The target is a putative RNA polymerase sigma factor from Bacteroidota, and the sequence shown may be only one of its domains. Every structure and outcome described here is computed; none comes from an assay.

Target sequence: MSNDFYITSILPHSGIIIKICRAYTDSEEDFEDFYQEACLQIWKSRSSFQEKSKWSTWVYRITLNVCLTLTKKNKRKHLNSDHFLEPSEGNKAFENEHLNLLYDAIKRLSEVDRAIILLHLEENPYKEIAAIIGTRANNIAVRINRIKKQLKVLLDGKIN

The binder is a 74-residue minibinder: three short strands, then two helices.

Starting design: MSEEERSRMEVDFETLEATLYDPNGRELASFDVRHSFSRFARRLAELVTEDEGEARELYRFLFGPAAKLAERRQ

The predicted pose of the binder on its target:
Amino acid sequence: MSNDFYITSILPHSGIIIKICRAYTDSEEDFEDFYQEACLQIWKSRSSFQEKSKWSTWVYRITLNVCLTLTKKNKRKHLNSDHFLEPSEGNKAFENEHLNLLYDAIKRLSEVDRAIILLHLEENPYKEIAAIIGTRANNIAVRINRIKKQLKVLLDGKIN
Amino acid sequence: MSEEERSRMEVDFETLEATLYDPNGRELASFDVRHSFSRFARRLAELVTEDEGEARELYRFLFGPAAKLAERRQ
Repeated sequence: MSNDFYITSILPHSGIIIKICRAYTDSEEDFEDFYQEACLQIWKSRSSFQEKSKWSTWVYRITLNVCLTLTKKNKRKHLNSDHFLEPSEGNKAFENEHLNLLYDAIKRLSEVDRAIILLHLEENPYKEIAAIIGTRANNIAVRINRIKKQLKVLLDGKIN
Repeated sequence: MSEEERSRMEVDFETLEATLYDPNGRELASFDVRHSFSRFARRLAELVTEDEGEARELYRFLFGPAAKLAERRQ
């Protein structure tokens, strides 16, 4: 990958790529692997981008696809390699107890609803989220309302 | 496979500082994502409650102690 492409086309989106990869991983090692794979796939797919959407939308779609694919692979490893949850599957759990609480709430959502809320909090309009997820904008609005209620329950005990 | 250019993103989630390295270990960029995460946390807090006081308290709780918890009393 040329450094110019990385700096001009990937790096400006690092904030959202980091936030997505963090939401689908439980350790720094897995986070780095997911981020690295997302960047690689964005690079590999760059000539397939037909400018029918914003480049940022393409980046979000690739990153989410990578995270969902790698999450499925990790689940299969757990089922195939052991039947006990190993507390040290990744080497380093994430630090920052407050940020962990934020992500703990998000991770209680389904993998699809997690993607929806991550994109919504990044200020993507419902129709763009719907295009990324592969559903209708009405469905996104309904799911966001449900996610609001779920997050309120999960976080209400933290506010008096 | 060596034809895959594998850059590494190293993030310190305590400070929210990020460093990007090229495949040879050379630093390509160093930046901070604190503002990005601050907005993310604030929007989440505002999503779950309409009360501005509650949203502010939840935001400070979720984003953590930039003010060292000493300023929770707003």

How does it sit? It lies against a mostly helical face of the target. From its first strand and the loop after it, Met9, Val11 and Phe13 all reach the target's Ile18. Along its first helix, Phe37, Phe40, Leu44 and Leu47 meet a largely nonpolar surface that includes the target's Leu99, Leu102 and Leu121. On its second helix, Leu58, Phe61 and Leu62 face the target's Leu101, Leu102, Leu155 and Ile159. Charge matters too: binder Glu4 pairs with target Lys44, and binder Arg43 with target Glu123.

What would you expect from R43I/L44I/P65A/L69F? On the first helix, Arg43 forms a salt bridge with the target's Glu123 and also contacts Leu121, while Leu44 rests on the target's Leu102 and Leu121. In the loop beyond the second helix, Pro65 only grazes the target's His98, and Leu69 has no lasting contact.

This mutant is predicted to impair binding strongly, so the starting design remains the current lead. The modelled pose is too uncertain to show new contacts. One likely factor is charge: isoleucine cannot replace Arg43's salt bridge.

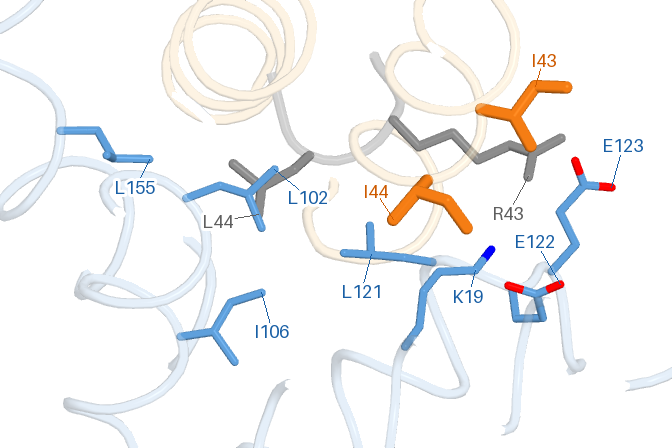
R43I and L44I (orange) over the original side chains (gray), laid onto the earlier design's pose, with target residues including Leu102, Leu121 and Glu123 in blue. These views use one predicted model apiece and draw its polar contacts as dashes; some don't hold up in repeat predictions, and the text doesn't count them.

Now consider R6Y/E10R/L20F/E54F. How do these four add up? Loop residue Arg6 lies on the target's Gln36, Glu10 in the first strand brushes the target's Glu32, Leu20 in the second strand touches the target's Tyr6, and Glu54 on the second helix rests on the target's Ile159.

Binding is predicted to be strongly impaired, and the current lead stays. Arg10 does gain a salt bridge with the target's Glu32, the binder's new Tyr6 reaches the target's Leu40, and Phe54 keeps Ile159. But Phe20 loses its contact, and elsewhere the binder's Phe13 lets go of the target's Leu99. The new charge pair probably does not make up for such losses.

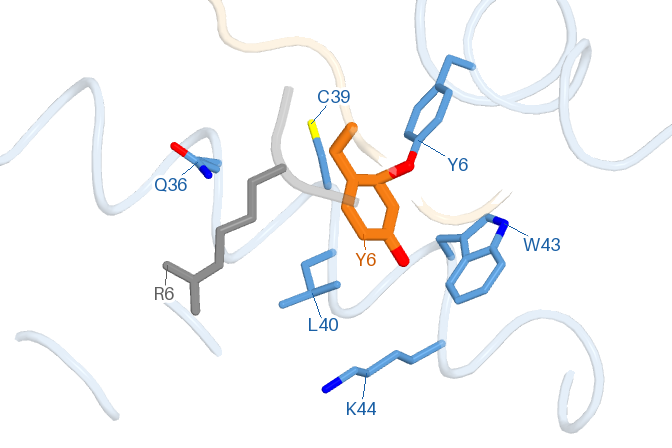
R6Y, with the target's Gln36, Leu40 and Trp43 among the residues drawn.

Does the surface tolerate E5A/F40L/L47K/F61M? Glu5, in a loop, grazes the target's Ser2 and Leu40. On the first helix, Phe40 spans the target's Lys19, Leu102, Ile106, Leu118 and Leu121, and Leu47 sits on Ile117 and Lys148. On the second, Phe61 touches the target's Leu101 and Lys158, and its backbone hydrogen-bonds to His98.

The mutant is predicted to impair binding strongly; the current lead is unchanged. No dependable pose emerges. Lys47 would bring a positive charge towards the target's Lys148, which is probably unfavourable.

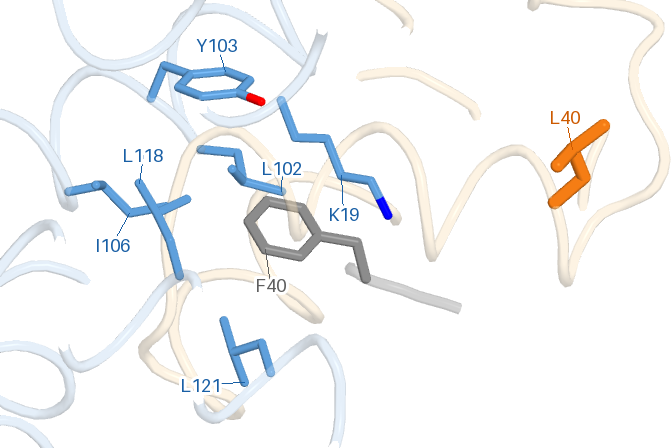
F40L laid onto the earlier design's pose, with the target's Leu102, Leu118 and Leu121 among the residues drawn.

What if the same region receives E10K/F40S/F61E/G64L? Glu10 still brushes the target's Glu32, Phe40 still covers that group from Lys19 to Leu121, and Phe61 still touches Leu101 and Lys158. Gly64, in the loop after the second helix, barely meets the target's His98.

A strong impairment of binding is predicted, and the current lead holds. Again the pose is not settled enough to read. Serine is small and polar, so it likely offers little to the leucines that Phe40 touches.

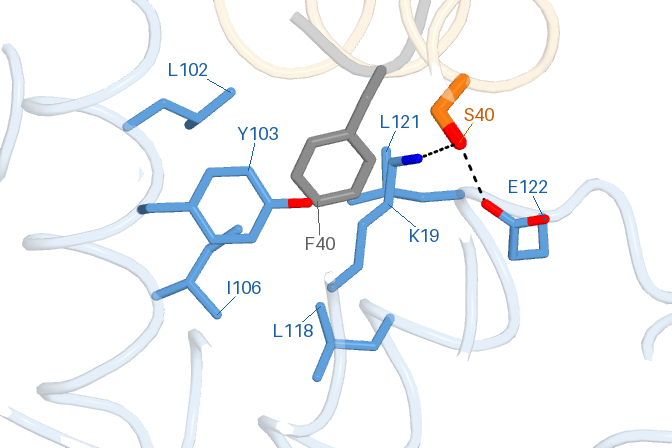
F40S, with the target's Leu102, Ile106, Leu118 and Leu121 among the residues drawn.

How would you judge S7F/V33L/E57A/L62F? Ser7, in a loop, rests on the target's Tyr6. Val33, on the first helix, just reaches the target's Ile18. On the second helix, Glu57 touches nothing steadily, while Leu62 lies on the target's Leu101 and Leu102.

This mutant is predicted to improve binding and becomes the current lead. Phe7 now meets the target's Ser2, Asn3 and Tyr6, and its backbone hydrogen-bonds to Gln36. Leu33 settles on Ile18, Phe62 adds Leu155, and Ala57 remains without contact. Larger nonpolar side chains plausibly help here, but the mutations came together, so none can claim the credit.

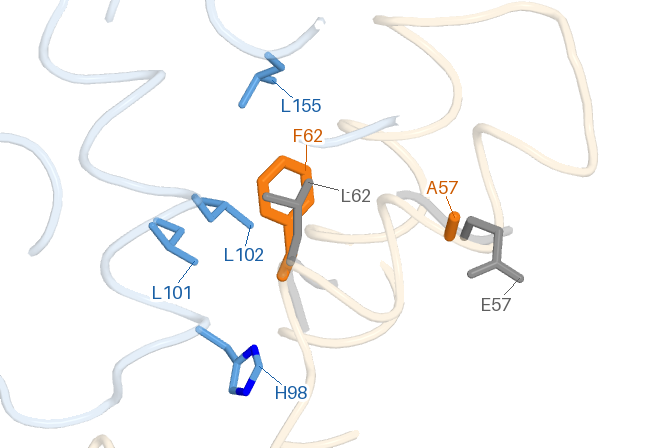
L62F and E57A, with the target's His98, Leu101, Leu102 and Leu155.

Next comes M9F/F13Y/A29E/F63I. Which way does it go? Met9, in the first strand, lies on the target's Ile18 and Tyr35. Phe13, in the following loop, touches Ile18, Arg22, Phe31, Phe94 and Leu99, and its backbone bonds to Asn96. Ala29, in the third strand, skims the target's Leu11, and Phe63, on the second helix, skims His98.

Binding is predicted to be strongly impaired, and the current lead survives. The new contacts cannot be read with confidence. A charged Glu29 near the target's nonpolar Leu11 may be part of the problem.

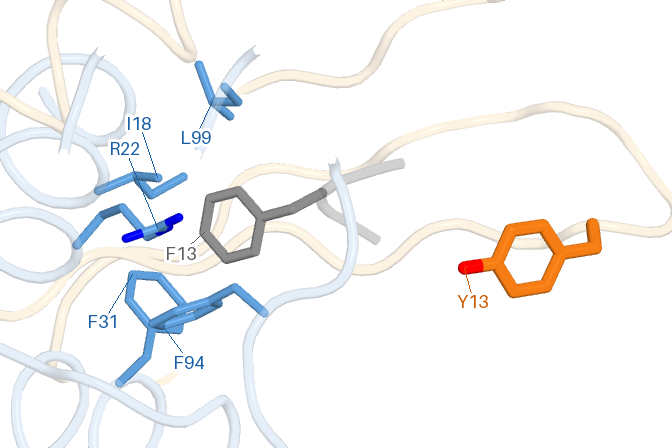
F13Y laid onto the earlier design's pose, with the target's Ile18, Arg22, Phe31, Phe94 and Leu99.

Can the second helix and its trailing loop take E54D/F62W/F63Y/P65A? Glu54 rests on the target's Ile159, Phe62 on Leu101, Leu102 and Leu155, and Pro65 on His98. Phe63 only grazes His98.

The prediction is a strong impairment of binding, so the current lead stays. Trp62 exchanges the target's Leu101 for Ile159, while Asp54, Tyr63 and Ala65 have no steady contact. Further off, binder Phe13 loses its bond to the target's Asn96. Shorter side chains at 54 and 65 probably reach less of the target.

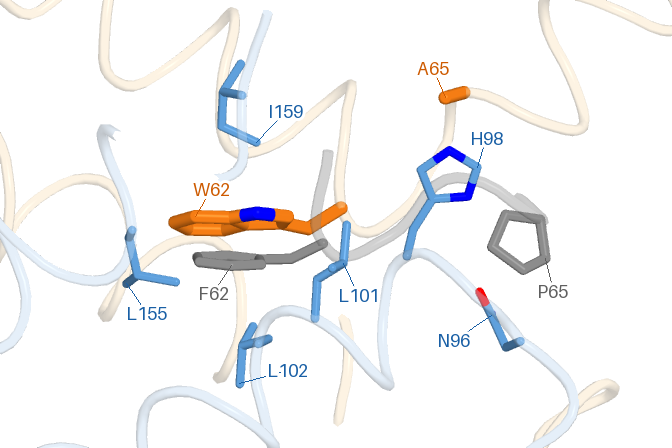
F62W and P65A, with the target's His98, Leu101, Leu102 and Ile159 among the residues drawn.

Would R8K/V48T/E54R/F62M fare differently? Arg8, in the first strand, lies on the target's Glu32. Val48, on the first helix, touches Leu151, Lys152 and Leu155. Glu54 and Phe62 hold the contacts just described.

It too is predicted to impair binding strongly, leaving the current lead in place. Arg54 gains a salt bridge with the target's Asp156, and Thr48 keeps its neighbours. Lys8, though, only grazes Glu32, and Met62 keeps just Leu102. The nonpolar contact lost at 62 perhaps outweighs the added charge pair.

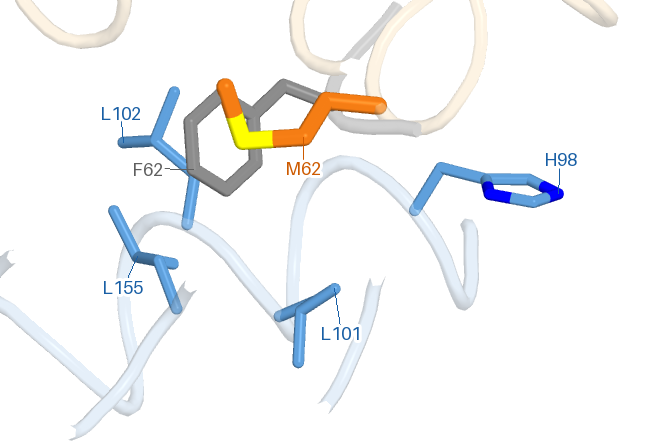
F62M, with the target's His98, Leu101, Leu102 and Leu155.

What about E14G/L20V/F40L/F61L, which includes a mutation seen before? Glu14, in a loop, is near the target's Glu95 and Asn96, and Leu20 skims the target's Leu11. Phe40 spans Lys19, Leu102, Ile106, Leu118 and Leu121. Phe61 touches Leu101 and Lys158, with its backbone bonded to His98.

Binding is predicted to improve, and this mutant is the new current lead. Val20 rests on the target's Tyr6, Leu40 gives up only Ile106, and Leu61 gives up only Leu101. Gly14 stays near the same residues without a negative charge facing Glu95, which may ease repulsion. F40L has now appeared in mutants with opposite outcomes, a reminder that company matters.

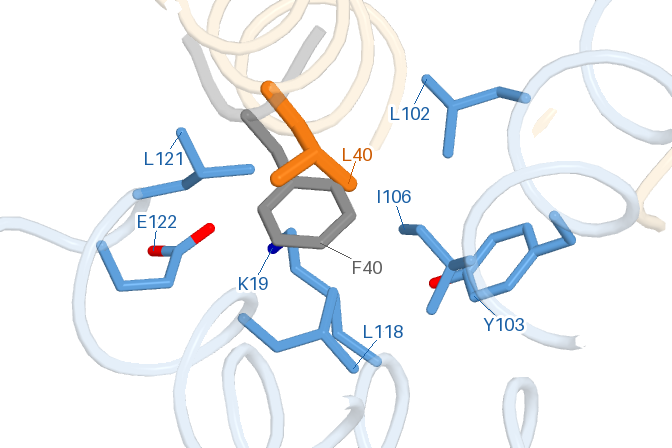
F40L, with the target's Lys19, Leu102, Leu118 and Leu121 among the residues drawn.

Does more polarity suit this surface, as in F7W/M9Q/L40Q/L58M? Phe7 touches the target's Met1, Ser2, Asn3 and Tyr6; Met9 touches Ile18, Phe31 and Tyr35; Leu40 touches Lys19, Leu102, Leu118 and Leu121; and Leu58, on the second helix, touches Ile159.

The mutant is predicted to impair binding, and the current lead stands. Trp7 keeps all its contacts and Met58 adds Leu155. Gln9 hydrogen-bonds to the target's Tyr6 and Tyr35 but leaves Ile18 and Phe31; Gln40 bonds to Tyr103 but leaves Leu102 and Leu118. Polar glutamine is probably a poor exchange beside such nonpolar residues.

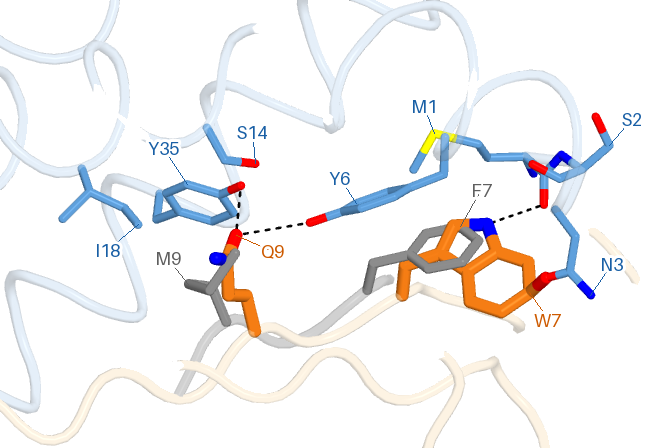
F7W and M9Q, with the target's Asn3, Tyr6, Ile18 and Tyr35 among the residues drawn.

Turn to E3P/F13M/L16V/F37H. What do you predict? Loop residue Glu3 brushes the target's Met1, Leu40 and Trp43, and Leu16, in the second strand, brushes Leu99. Phe13 touches Ile18, Arg22, Phe31 and Phe94, with its backbone bonded to Asn96. Phe37, on the first helix, lies on the target's Ile18, Lys19, Leu99 and Tyr103.

Binding is predicted to be strongly impaired; the current lead remains. The model commits to no clear arrangement. Histidine is more polar than phenylalanine, so it likely suits Ile18 and Leu99 less well.

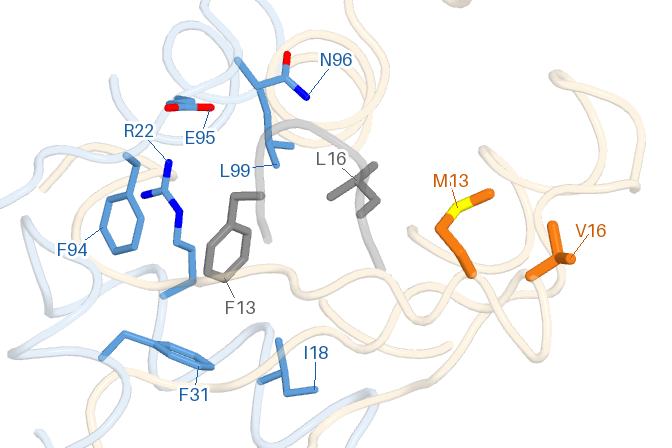
F13M and L16V laid onto the earlier design's pose, with the target's Ile18, Phe31, Phe94 and Leu99 among the residues drawn.

Are the changes in V11L/L16H/S36D/F62L mild ones? Val11, in the first strand, rests on the target's Ile18 and Phe31. Leu16 skims Leu99, Ser36 on the first helix hydrogen-bonds to Lys19, and Phe62 covers Leu101, Leu102 and Leu155.

The mutant is predicted to impair binding strongly, and the current lead is kept. Leu11 holds its contacts, and His16 still only skims the target. Asp36 loses the hydrogen bond to Lys19, and Leu62 loses Leu155, probably because it is smaller. These modest losses do not fully explain so large a drop.

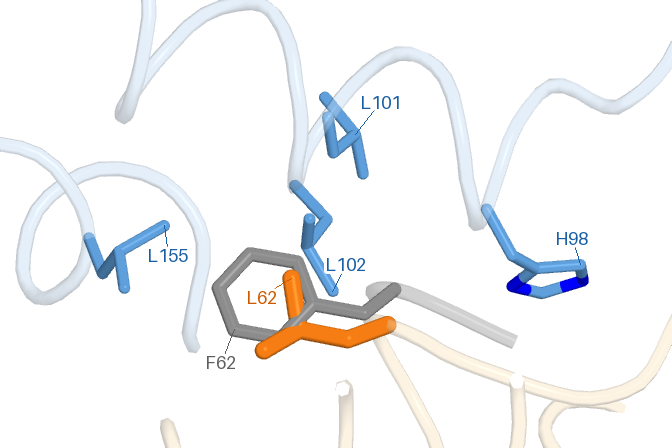
F62L, with the target's His98, Leu101, Leu102 and Leu155.

How about S2I/P23L/V48M/F63R, spread across the binder? Ser2 shares a backbone-to-backbone hydrogen bond with the target's Met1. Pro23, in a loop, grazes Asn3; Val48 lies on Leu151, Lys152 and Leu155; and Phe63 grazes His98.

A strong impairment of binding is predicted, so the current lead continues. With no trustworthy pose, the contacts do not explain the result or single out a mutation.

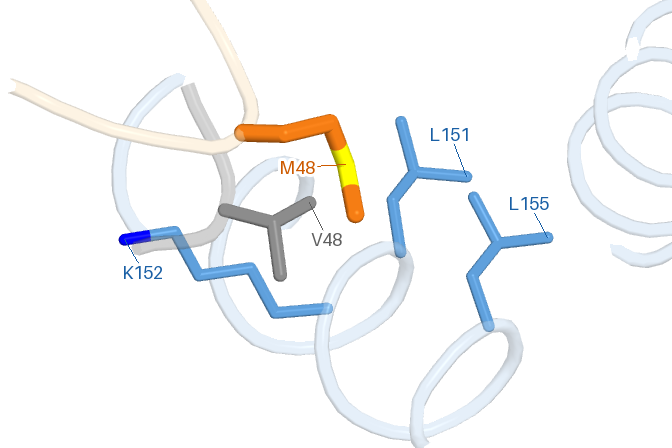
V48M, with the target's Leu151, Lys152 and Leu155.

What happens when side chains change to other nonpolar ones, in F7L/V11A/F37M/F63M? Phe7 touches the target's Met1, Ser2, Asn3 and Tyr6; Val11 touches Ile18 and Phe31; Phe37 touches Ile18, Lys19, Leu99 and Tyr103; and Phe63 barely meets His98.

This is predicted to impair binding, and the current lead does not change. Leu7 keeps only Tyr6, though its backbone now bonds to Gln36. Ala11 loses Ile18 while its backbone bonds to Asn91 and Lys92, and Met37 drops Ile18 and Leu99. Met63 still makes only light contact. Smaller side chains at 7 and 11 probably cover less nonpolar surface.

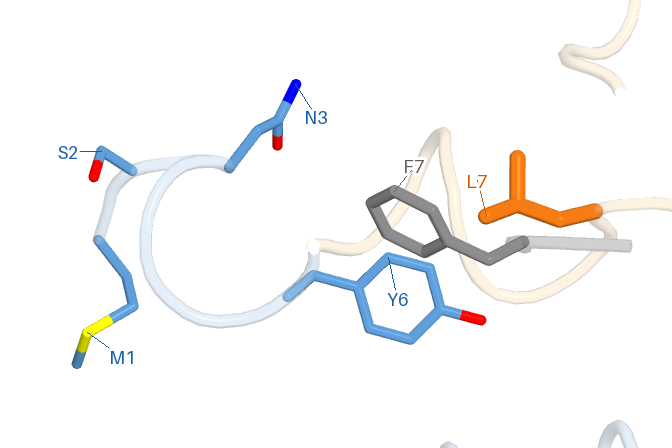
F7L, with the target's Met1, Ser2, Asn3 and Tyr6.

Is F13L/R43A/L47I/F63L any gentler? Phe13 touches the target's Ile18, Arg22, Phe31 and Phe94. Arg43 touches Leu121 and pairs with Glu123. Leu47, also on the first helix, lies on Ile117, Leu121 and Lys148, and Phe63 skims His98.

Binding is predicted to be strongly impaired, and the current lead persists. Leu13 loses Ile18 and Phe31, Ile47 loses Leu121, and Leu63 still only skims the target. Ala43 keeps Leu121 but, having no charge, cannot pair with Glu123, which likely contributes.

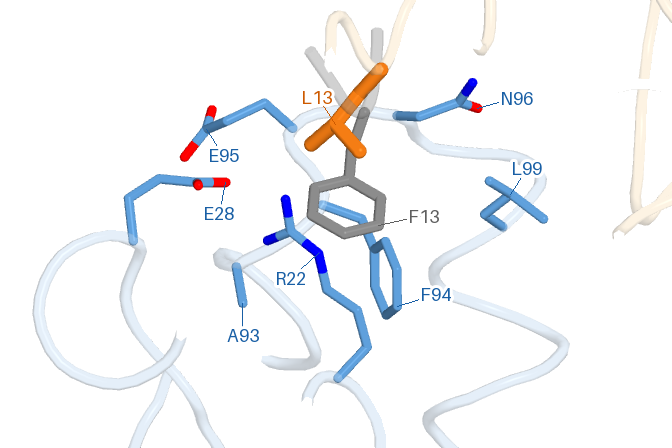
F13L, with the target's Arg22, Phe94, Asn96 and Leu99 among the residues drawn.

Could a bigger aromatic in the first strand pay off, as in F7V/M9W/G14T/L61Y? Phe7 holds its four target neighbours, and Met9 holds Ile18, Phe31 and Tyr35. Gly14 grazes Glu95 and Asn96. Leu61 rests on Lys158, with its backbone bonded to His98.

The mutant is predicted to impair binding; the current lead stays put. Trp9 gains the target's Tyr6, Leu11 and Ser14 but loses Ile18 and Phe31. Tyr61 adds Leu101, Thr14 changes little, and Val7 keeps only Tyr6 plus a backbone bond to Gln36. Bulky Trp9 perhaps rearranges this area rather than simply adding to it.

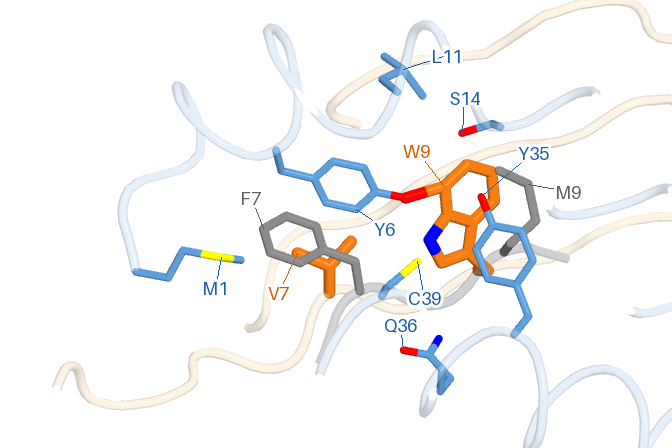
M9W and F7V, with the target's Tyr6, Leu11, Ser14 and Tyr35 among the residues drawn.

Where does V20Y/L40M/R43K/L58M land? Val20, in the second strand, rests on the target's Tyr6. Leu40 touches Lys19, Leu102, Leu118 and Leu121, Arg43 pairs with Glu123, and Leu58 lies on Ile159.

It is predicted to impair binding, so the current lead is retained. Yet Tyr20 adds Leu11 and a hydrogen bond to Ser14, Lys43 keeps the salt bridge, Met58 adds Leu155, and Met40 swaps Leu118 for Tyr103. Binder Leu28, in the third strand, loses the target's Tyr6 and Ile7, but the contacts give no clear explanation.

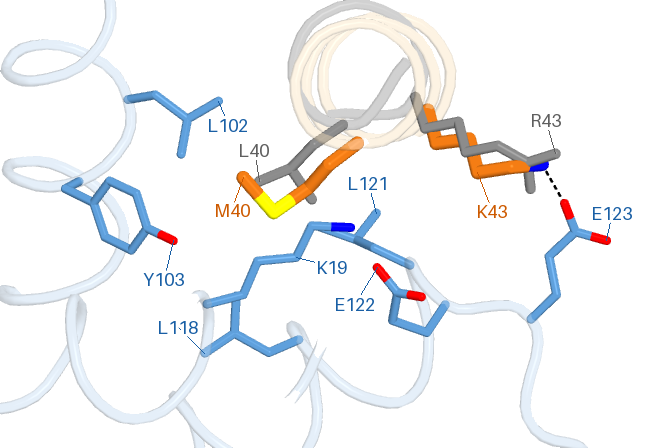
L40M and R43K, with the target's Leu102, Tyr103, Leu118 and Glu123 among the residues drawn.

What should R6H/D22S/L33G/L44D do? Arg6 now forms a salt bridge with the target's Glu37. Asp22, in a loop, brushes Asn3. On the first helix, Leu33 rests on Ile18, and Leu44 on Leu102 and Leu121.

Binding is predicted to be strongly impaired, and the current lead is untouched. No pose is reliable enough to describe. A negative charge at 44, facing two of the target's leucines, is probably unfavourable.

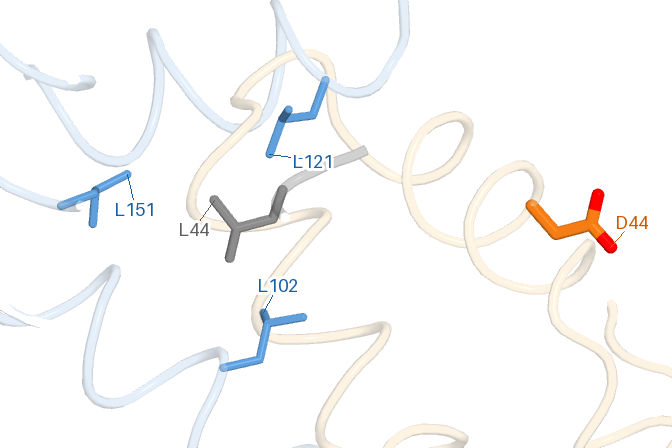
L44D laid onto the earlier design's pose, with the target's Leu102, Leu121 and Leu151.

And E5F/V11M/P23Q/F37Y? Glu5 grazes the target's Met1, and Pro23 grazes Asn3. Val11 lies on Ile18 and Phe31, and Phe37 on Ile18, Lys19, Leu99 and Tyr103.

This mutant is predicted to leave binding about unchanged, and the current lead is not replaced. Phe5 gains the target's Cys39, Leu40 and Trp43, and Tyr37 gains a hydrogen bond to Tyr103. Both Met11 and Tyr37 lose Ile18, and Gln23 has no steady contact. Gains and losses may roughly cancel.

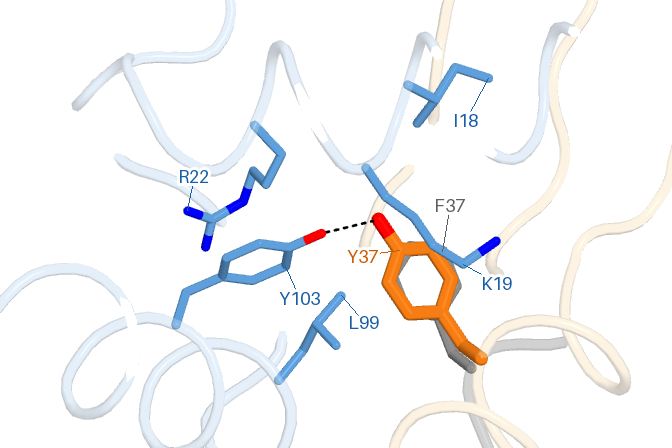
F37Y, with the target's Ile18, Lys19, Leu99 and Tyr103 among the residues drawn.

The overall best is therefore the design carrying S7F/V33L/E57A/L62F and E14G/L20V/F40L/F61L, predicted to bind better than the start.

Final design: MSEEERFRMEVDFGTLEATVYDPNGRELASFDLRHSFSRLARRLAELVTEDEGEARALYRLFFGPAAKLAERRQ

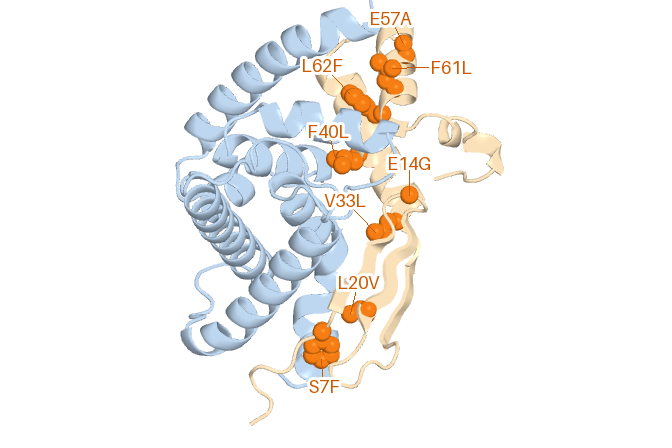
The whole final complex, with the target in pale blue, the binder in pale orange, and the side chains that differ from the start as orange spheres.

What does this target want from a binder? The predictions favor a nonpolar surface along the first helix, with leucine at 40, 44 and 47 against the target's Leu102, Ile117, Leu118 and Leu121. Polar or charged replacements there appear only in impaired mutants. Position 37 favors an aromatic: phenylalanine is in the lead, and tyrosine came in the one mutant that broke even. Phenylalanine also looks best at 13, where tyrosine, methionine and leucine all accompany strong losses, and at 7 and 62, where no replacement tried on the lead accompanies a gain. Leucine at 61 and valine at 20 belong to the improved design.

Charge needs placing with care. Arginine at 43 suits the target's Glu123; lysine keeps that salt bridge, yet its mutant is still impaired. Arginine at 6 can pair with Glu37. Putting a positive charge at 10, opposite Glu32, is no rescue in either mutant that has it.

So the predictions favor keeping polar groups away from the target's leucines, and not counting a new hydrogen bond or salt bridge as a gain if nonpolar contact is lost. Because the mutations always came in fours, each of these lessons about a single position remains an inference.